Side-chain swaps in a nanobody designed against a Priestia thermonuclease family protein

Target, a thermonuclease family protein from Priestia (possibly a single domain of it): MRIHVVRVIDGDTIEGEFFKKILEVEVRFKVHFRFMGIDAPEKTGETKPLGLASMEYLKQRIEGKKVKVKVLGKDKYGRWLAYVFFEGVNINDELVEKGYAIYRTY

Starting nanobody binder (each chain is numbered sequentially, with no antibody numbering scheme): DVQLQASGGGSVQAGGSLRLSCVASQNLPPGIIMGWYRQVPGSQRERVALIGGRITYYAGSVEGRFTISRDNAKNSIYLQMNNLKPEDSAVYYCRAFGGTDYWGQGTQVTVSS

Predicted structure:
């Protein structure tokens, strides 16, 4: 699905919006999307300088843009777990390849 | 369990250089955050430098003089300390950030006038 990136919350979480037609009415949805399978540094506490760097990179990359998401589920906080694609690039993988996040090990 | 082994401490005159090493006992994820901290007796540990995948951070007091680096093939990080000052004297600790925090044993750095 396609969404508009309203804001980047941190290095692995965004707020996105999209529209759906329900009973002939267009309804706007705003949802927090969590990047599936990766972890960015926390932007608070001991890793704050690195967490802010990851957030700023992601902001520059996709904030205010239209992106494609593949939703795989929801977490316990109600965030939609997704792979995020921009200009044909998997941004989840790009963040890891550029050093702004790591893959989860489970 | 991951164990971290820090080494390379010693005594040096002001203006000198030292290189600290920290080796992990097993492979770590390539982008895991690691860093160096230091502690003077009676004070809290202070953050000196961090390294993530590609990005680094330095405390203002050491920026321009210290360089953190990583060798993933050797599961190691390093701290190159140049133009050392007496106020850099401390016990230096390495740290890896995972699901559980991992700390190395300290290595003493002593800088004399």
């Amino acid at each position: 699905m396609r969404i508009h990136v309203v804001r980047v919350i941190d290095g692995d979480t965004i707020e996105g919006e999209f529209f759906k037609k329900i009973l002939e009415v267009e309804v706007r949805f705003k949802v927090h999307f969590r990047f599936m399978g990766i972890d960015a540094p926390e932007k608070t506490g001991e890793t704050k300088p690195l967490g802010l760097a990851s957030m700023e990179y992601l902001k520059q990359r996709i904030e205010g843009k239209k992106v494609k998401v593949k939703v795989l589920g929801k977490d316990k906080y109600g965030r939609w777990l997704a792979y995020v694609f921009f200009e044909g690039v998997n941004i989840n993988d790009e963040l890891v390849e550029k050093g702004y996040a790591i893959y989860r090990t489970y | 369990d991951v164990q971290l082994q820090a080494s390379g401490g010693g005594s040096v005159q002001a203006g000198g250089s030292l290189r600290l090493s920290c080796v992990a006992s097993q492979n770590l994820p390539p982008g895991i955050i690691m860093g160096w901290y230091r502690q003077v007796p009676g004070s809290q540990r202070e953050r000196v430098a961090l390294i993530g995948g590609r990005i680094t951070y330095y405390a203002g007091s050491v920026e321009g003089r210290f360089t953190i680096s990583r060798d993933n093939a050797k599961n190691s990080i390093y701290l190159q300390m140049n133009n050392l000052k007496p106020e850099d004297s401390a016990v230096y600790y390495c740290r890896a950030f995972g699901g559980t925090d991992y700390w190395g044993q300290g290595t003493q750095v002593t800088v004399s006038s």

Every structure and binding outcome described here was computed, and none was measured.

1. Swapping in I33W (CDR1) together with L50K and Y57V (CDR2) gave a weaker predicted binder, and the starting design remained the parent sequence. The swaps enlarged one hydrophobic side chain, replaced another with a charge and removed an aromatic ring. Neither sequence could be placed reliably on the target, so contacts offered no explanation, and no single swap could be blamed.

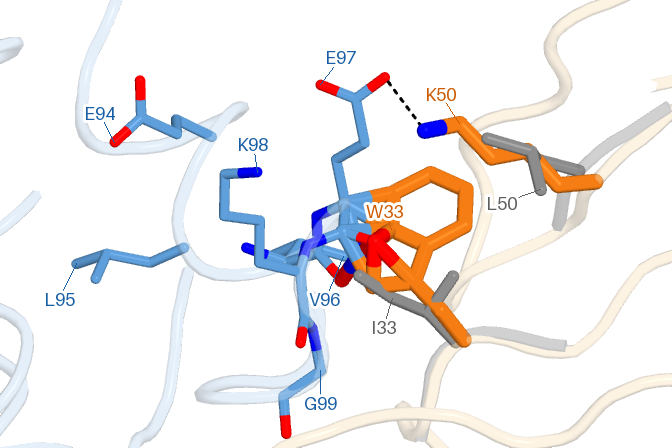
Binder swaps I33W and L50K near target E94 to G99, with the old binder laid onto the new pose, old side chains in gray, new ones in orange and target residues in blue. Only one of the repeated predictions is pictured each time, with dashes for its possible hydrogen bonds; the text follows the consensus of the predictions, so the two can differ.

2. With G52W in CDR2, predicted affinity decreased, and the swap was not kept. Tryptophan offers a broad packing surface where glycine has no side chain, but adding it did not give the binder a well-defined position on the target.

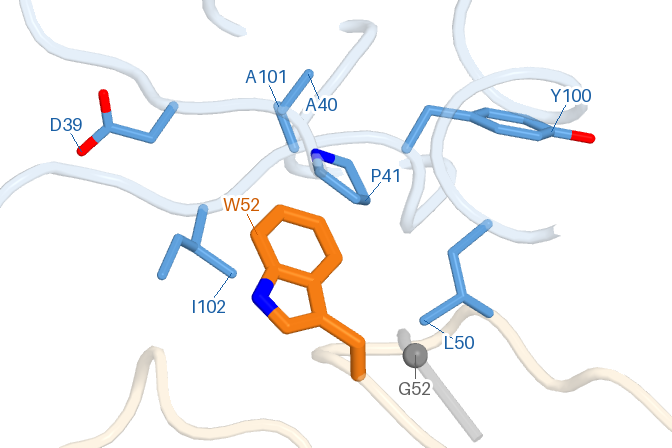
Binder swap G52W with target D39 to P41, L50 and Y100 to I102.

3. For G53R, at the next CDR2 position, the prediction was that binding went down. Arginine added a long, positively charged hydrogen-bond donor, but the binding mode stayed uncertain and the loss could not be traced to a contact. The parent sequence was unchanged.

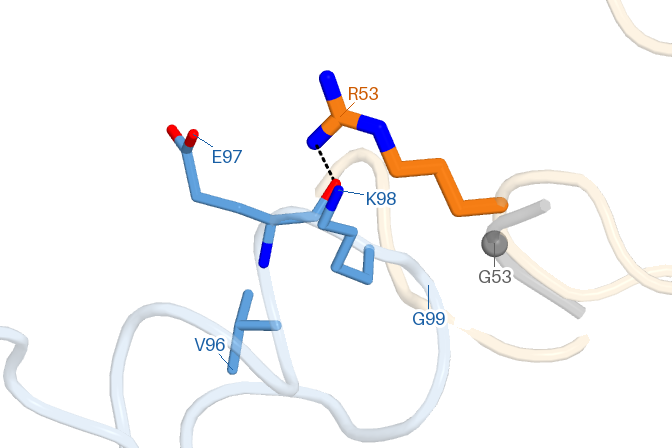
Binder swap G53R with target V96 to G99.

4. The variant combining I55K and Y57L (CDR2) with R95K (CDR3) was expected to bind more weakly than the parent sequence and was set aside. It put a charge in place of a hydrophobic residue, removed a ring and exchanged one basic group for another. With no dependable model of either complex, these effects could not be separated.

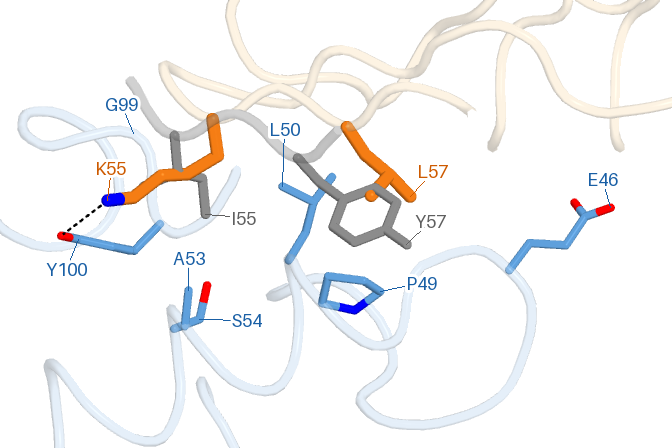
Binder swaps I55K and Y57L with target E46, P49, L50, A53, S54, G99 and Y100.

5. For this binder, I33V in CDR1 was predicted to be roughly binding-neutral. Shortening the side chain by one carbon did yield a defined pose, in which V33 rested against target P41, T47 and L50. A small hydrophobic residue evidently fitted this largely nonpolar patch, but without an overall gain the parent sequence kept I33.

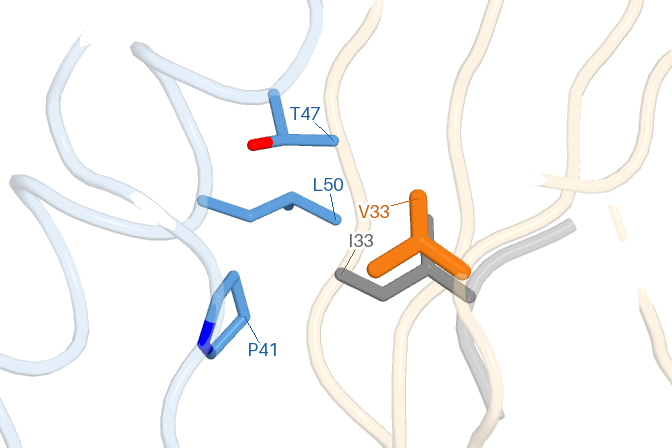
Binder swap I33V with target P41, T47 and L50.

6. The CDR2 variant G52W, G53R, R54K was predicted to bind better and became the parent sequence. Where the earlier parent had no reliable placement, W52 now lay against target P41, L50, Y100, A101 and I102, a hydrophobic surface well suited to an indole ring. Binder R53 hydrogen-bonded to the backbone of target V96 and leaned on G99 and I102, while binder K54 also contacted G99. Because G52W and G53R had each been unfavorable alone, the gain appeared to depend on a combination of swaps. The share due to R54K was not isolated.

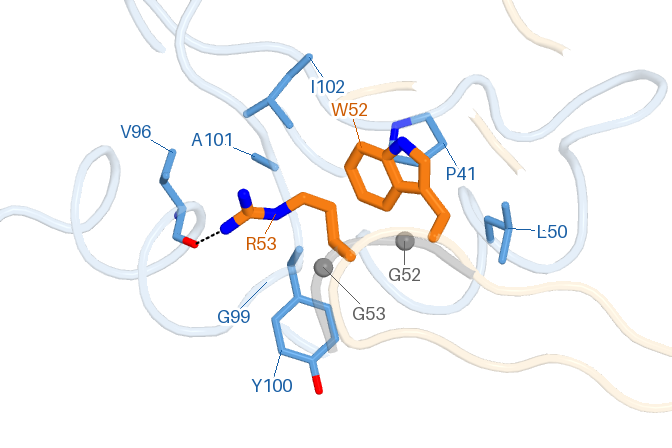
Binder swaps G52W and G53R with target P41, L50, V96 and G99 to I102.

7. Swapping in R95W in CDR3 produced a much weaker predicted binder, which was discarded. In the parent sequence, R95 formed a salt bridge with E46 in a target loop, whereas the variant had no settled pose. Tryptophan is bulky and uncharged, so the loss of this charge pair, perhaps compounded by crowding, was a likely cause.

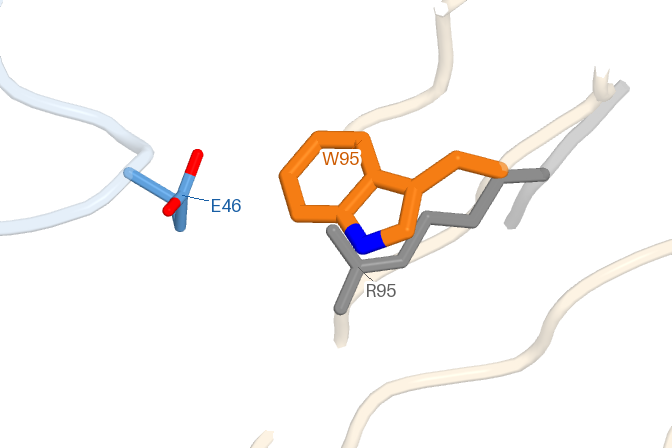
Binder swap R95W with target E46.

8. With I55P in CDR2, computed affinity decreased, and I55 was retained. Proline touched the same target residues as isoleucine (L50, A53 and Y100), and binder K54 even gained a contact with Y100, so the contacts did not explain the decline. Proline may have filled the site less well or constrained the CDR2 backbone unfavorably.

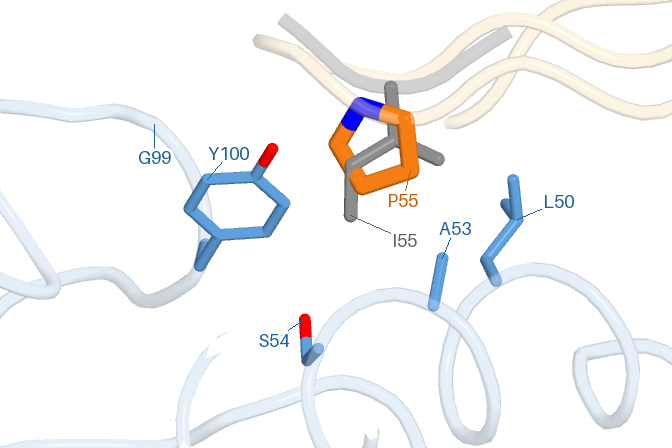
Binder swap I55P with target L50, A53, S54, G99 and Y100.

9. For G31L in CDR1, predicted binding was sharply down, and the swap was rejected. G31 had only grazed target I102, yet with leucine the complex could no longer be modelled reliably. There may have been no room for a large side chain, or the binder loop may have needed a backbone shape that glycine adopts most easily.

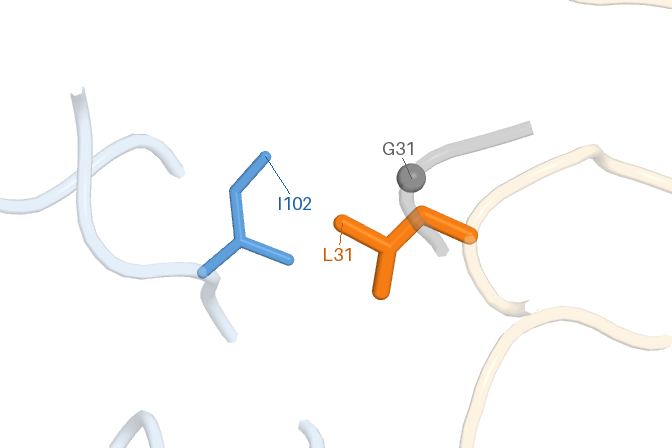
Binder swap G31L with target I102.

10. The W52G variant, which restored the original CDR2 glycine, was expected to bind far more weakly than the parent sequence and was dropped. It removed the ring that had spanned target P41, L50 and Y100 to I102, and no clear binding mode remained. Since binder R53 and K54 were still present, this reversion showed that the modelled interface depended on W52 in that setting.

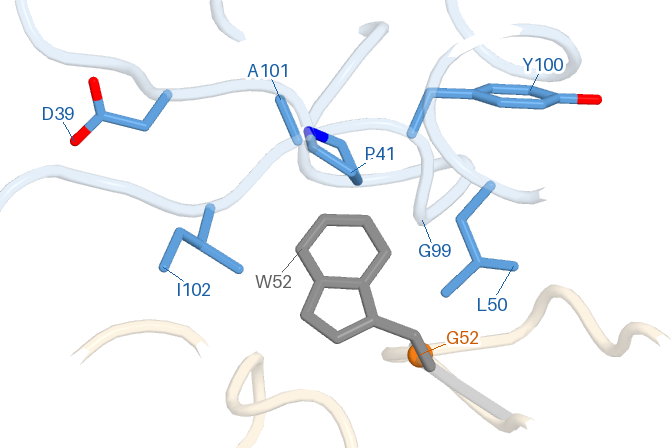
Binder swap W52G with target D39, P41, L50 and G99 to I102.

11. For this binder, F97H in CDR3 strongly hindered predicted binding and was not carried forward. F97 had rested against target E46, while the histidine variant lacked a trustworthy pose. Although histidine can pair with a glutamate, its smaller, more polar ring apparently could not replace the packing surface of phenylalanine.

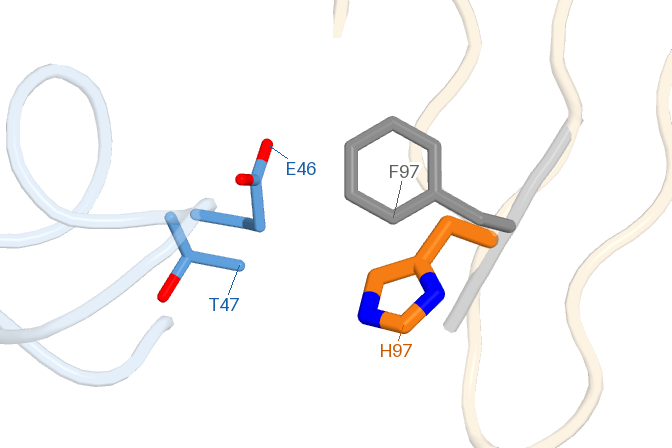
Binder swap F97H with target E46 and T47.

12. The W52R variant was computed to bind much worse, so W52 stayed in CDR2. Its contacts with target P41, L50 and Y100 to I102 again gave way to an uncertain placement. Together with W52G, this suggested that the mostly nonpolar site called for a broad hydrophobic face, which a flexible, charged side chain could not supply despite its length.

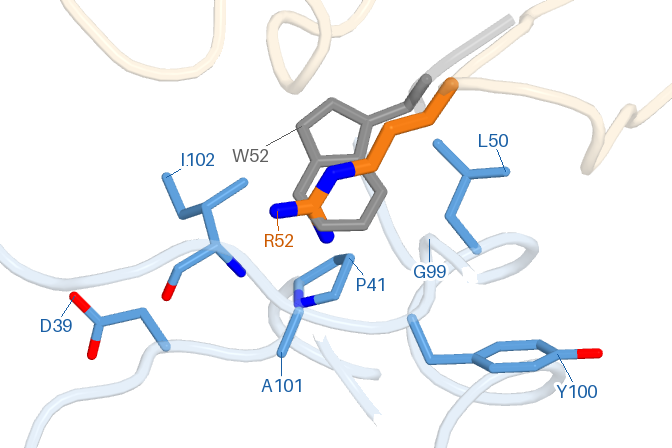
Binder swap W52R with target D39, P41, L50 and G99 to I102.

13. Swapping in G98K in CDR3 gave a stronger predicted binder, which became the parent sequence. G98 had made no consistent contact with the target, and K98 only brushed I102. Elsewhere, binder K54 gained a hydrogen bond to the backbone of target E97, at the end of a helix. The benefit may therefore have been indirect, arising from a small adjustment in how the binder sat.

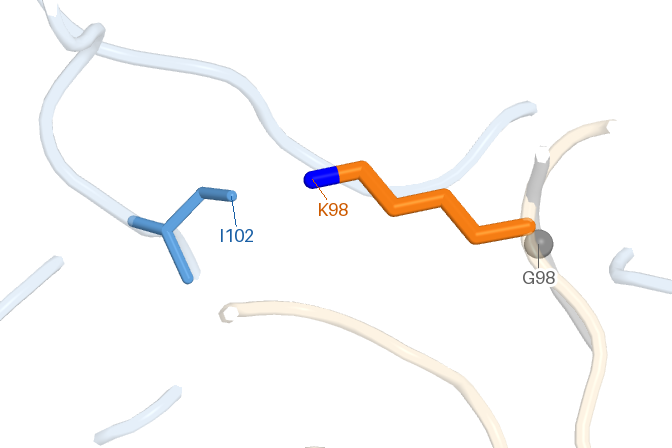
Binder swap G98K with target I102.

14. With the CDR2 reversion R53G, predicted affinity decreased steeply, and R53 was retained. In the current parent sequence, this arginine hydrogen-bonded to the backbone of target V96 and A101 and lay against G99 and I102. Glycine offered no side chain for these interactions, and the pose became unreliable. Like W52, R53 thus appeared important alongside the other swaps despite having been unfavorable alone.

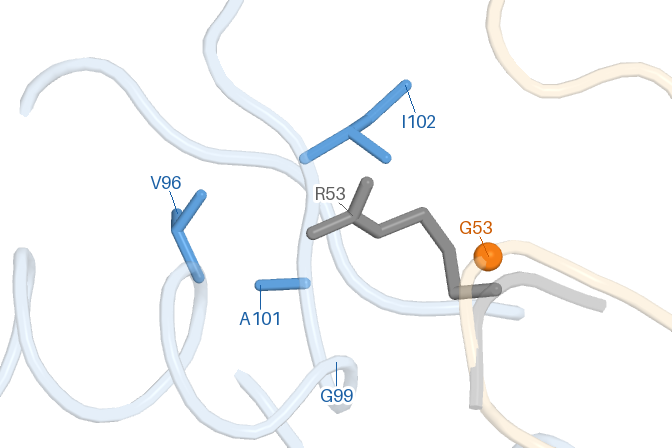
Binder swap R53G with target V96, G99, A101 and I102.

15. For I33V, now made in the current parent sequence, predicted binding was up, and the swap was carried forward. In CDR1, I33 had contacted target T47 and L50, whereas V33 touched only L50. Added contact therefore did not account for the gain, although the shorter side chain may have let neighboring residues settle more comfortably. The same swap had been about neutral in variant 5, so its value depended on the surrounding sequence.

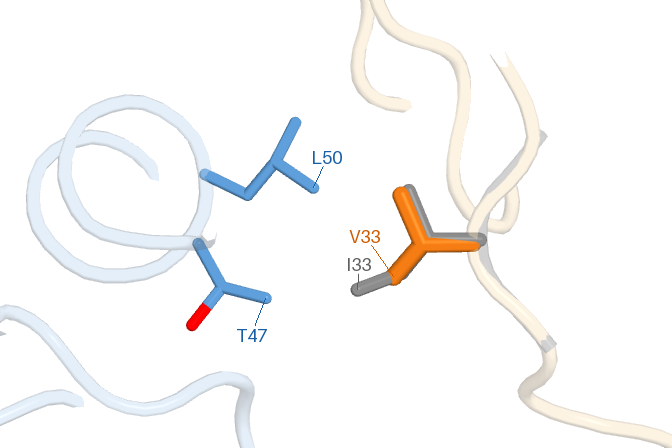
Binder swap I33V with target T47 and L50.

16. The CDR3 variant F97I was expected to bind far more weakly than the parent sequence and was not kept. F97 had lain against target E46 and T47, but isoleucine reached only T47. Contacts gained elsewhere did not compensate: binder V33 touched target T47, binder Y37 hydrogen-bonded to target E46, and binder L50 met target P49. Taken with F97H, this suggested that the position needed a ring that was both flat and nonpolar, as neither property sufficed alone.

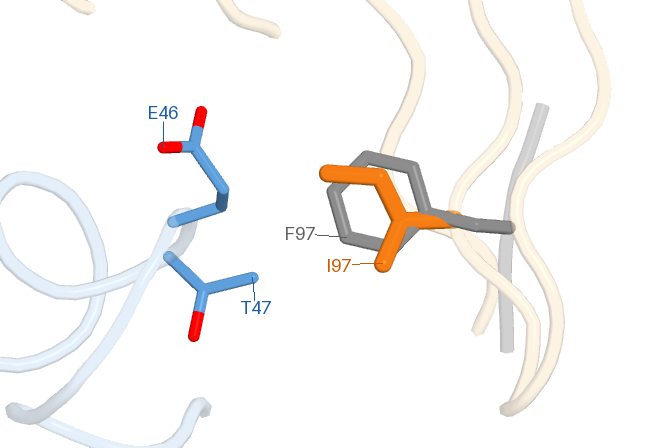
Binder swap F97I with target E46 and T47.

The best design was variant 15, carrying I33V, G52W, G53R, R54K and G98K. It was predicted to bind far better than the starting design, although confidence in its modelled interface was only moderate.

Final sequence: DVQLQASGGGSVQAGGSLRLSCVASQNLPPGIVMGWYRQVPGSQRERVALIWRKITYYAGSVEGRFTISRDNAKNSIYLQMNNLKPEDSAVYYCRAFKGTDYWGQGTQVTVSS

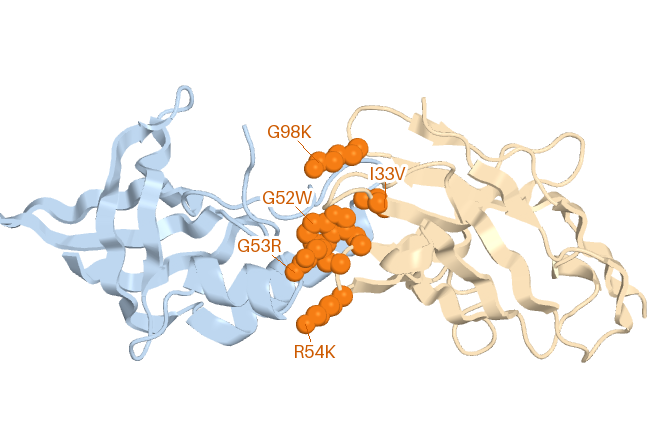
The whole final complex, with the target in pale blue, the binder in pale orange and side chains that differ from the start as orange spheres.

Against this target, the predictions favored a binder that covered a hydrophobic patch and made polar contacts on either side. The patch was covered by a large aromatic residue, binder W52, on target P41, L50 and Y100 to I102. Binder V33, L50 and I55 added aliphatic packing around target L50, and binder Y57 contacted target P49. On one side, the long hydrogen-bond donors R53 and K54 of the binder reached the backbone of target V96 and E97. On the other, target E46 received a salt bridge from binder R95, packing from binder F97 and a backbone hydrogen bond from framework residue R47. Lysine was favored over glycine at binder position 98, though it made little direct contact.

The predictions argued against glycine or arginine at binder position 52, glycine at 53 once W52 and K54 were present, leucine at 31, proline at 55, tryptophan at 95, and histidine or isoleucine at 97. They also favored assessing neighboring swaps together, since W52 and R53 helped only in combination with other changes.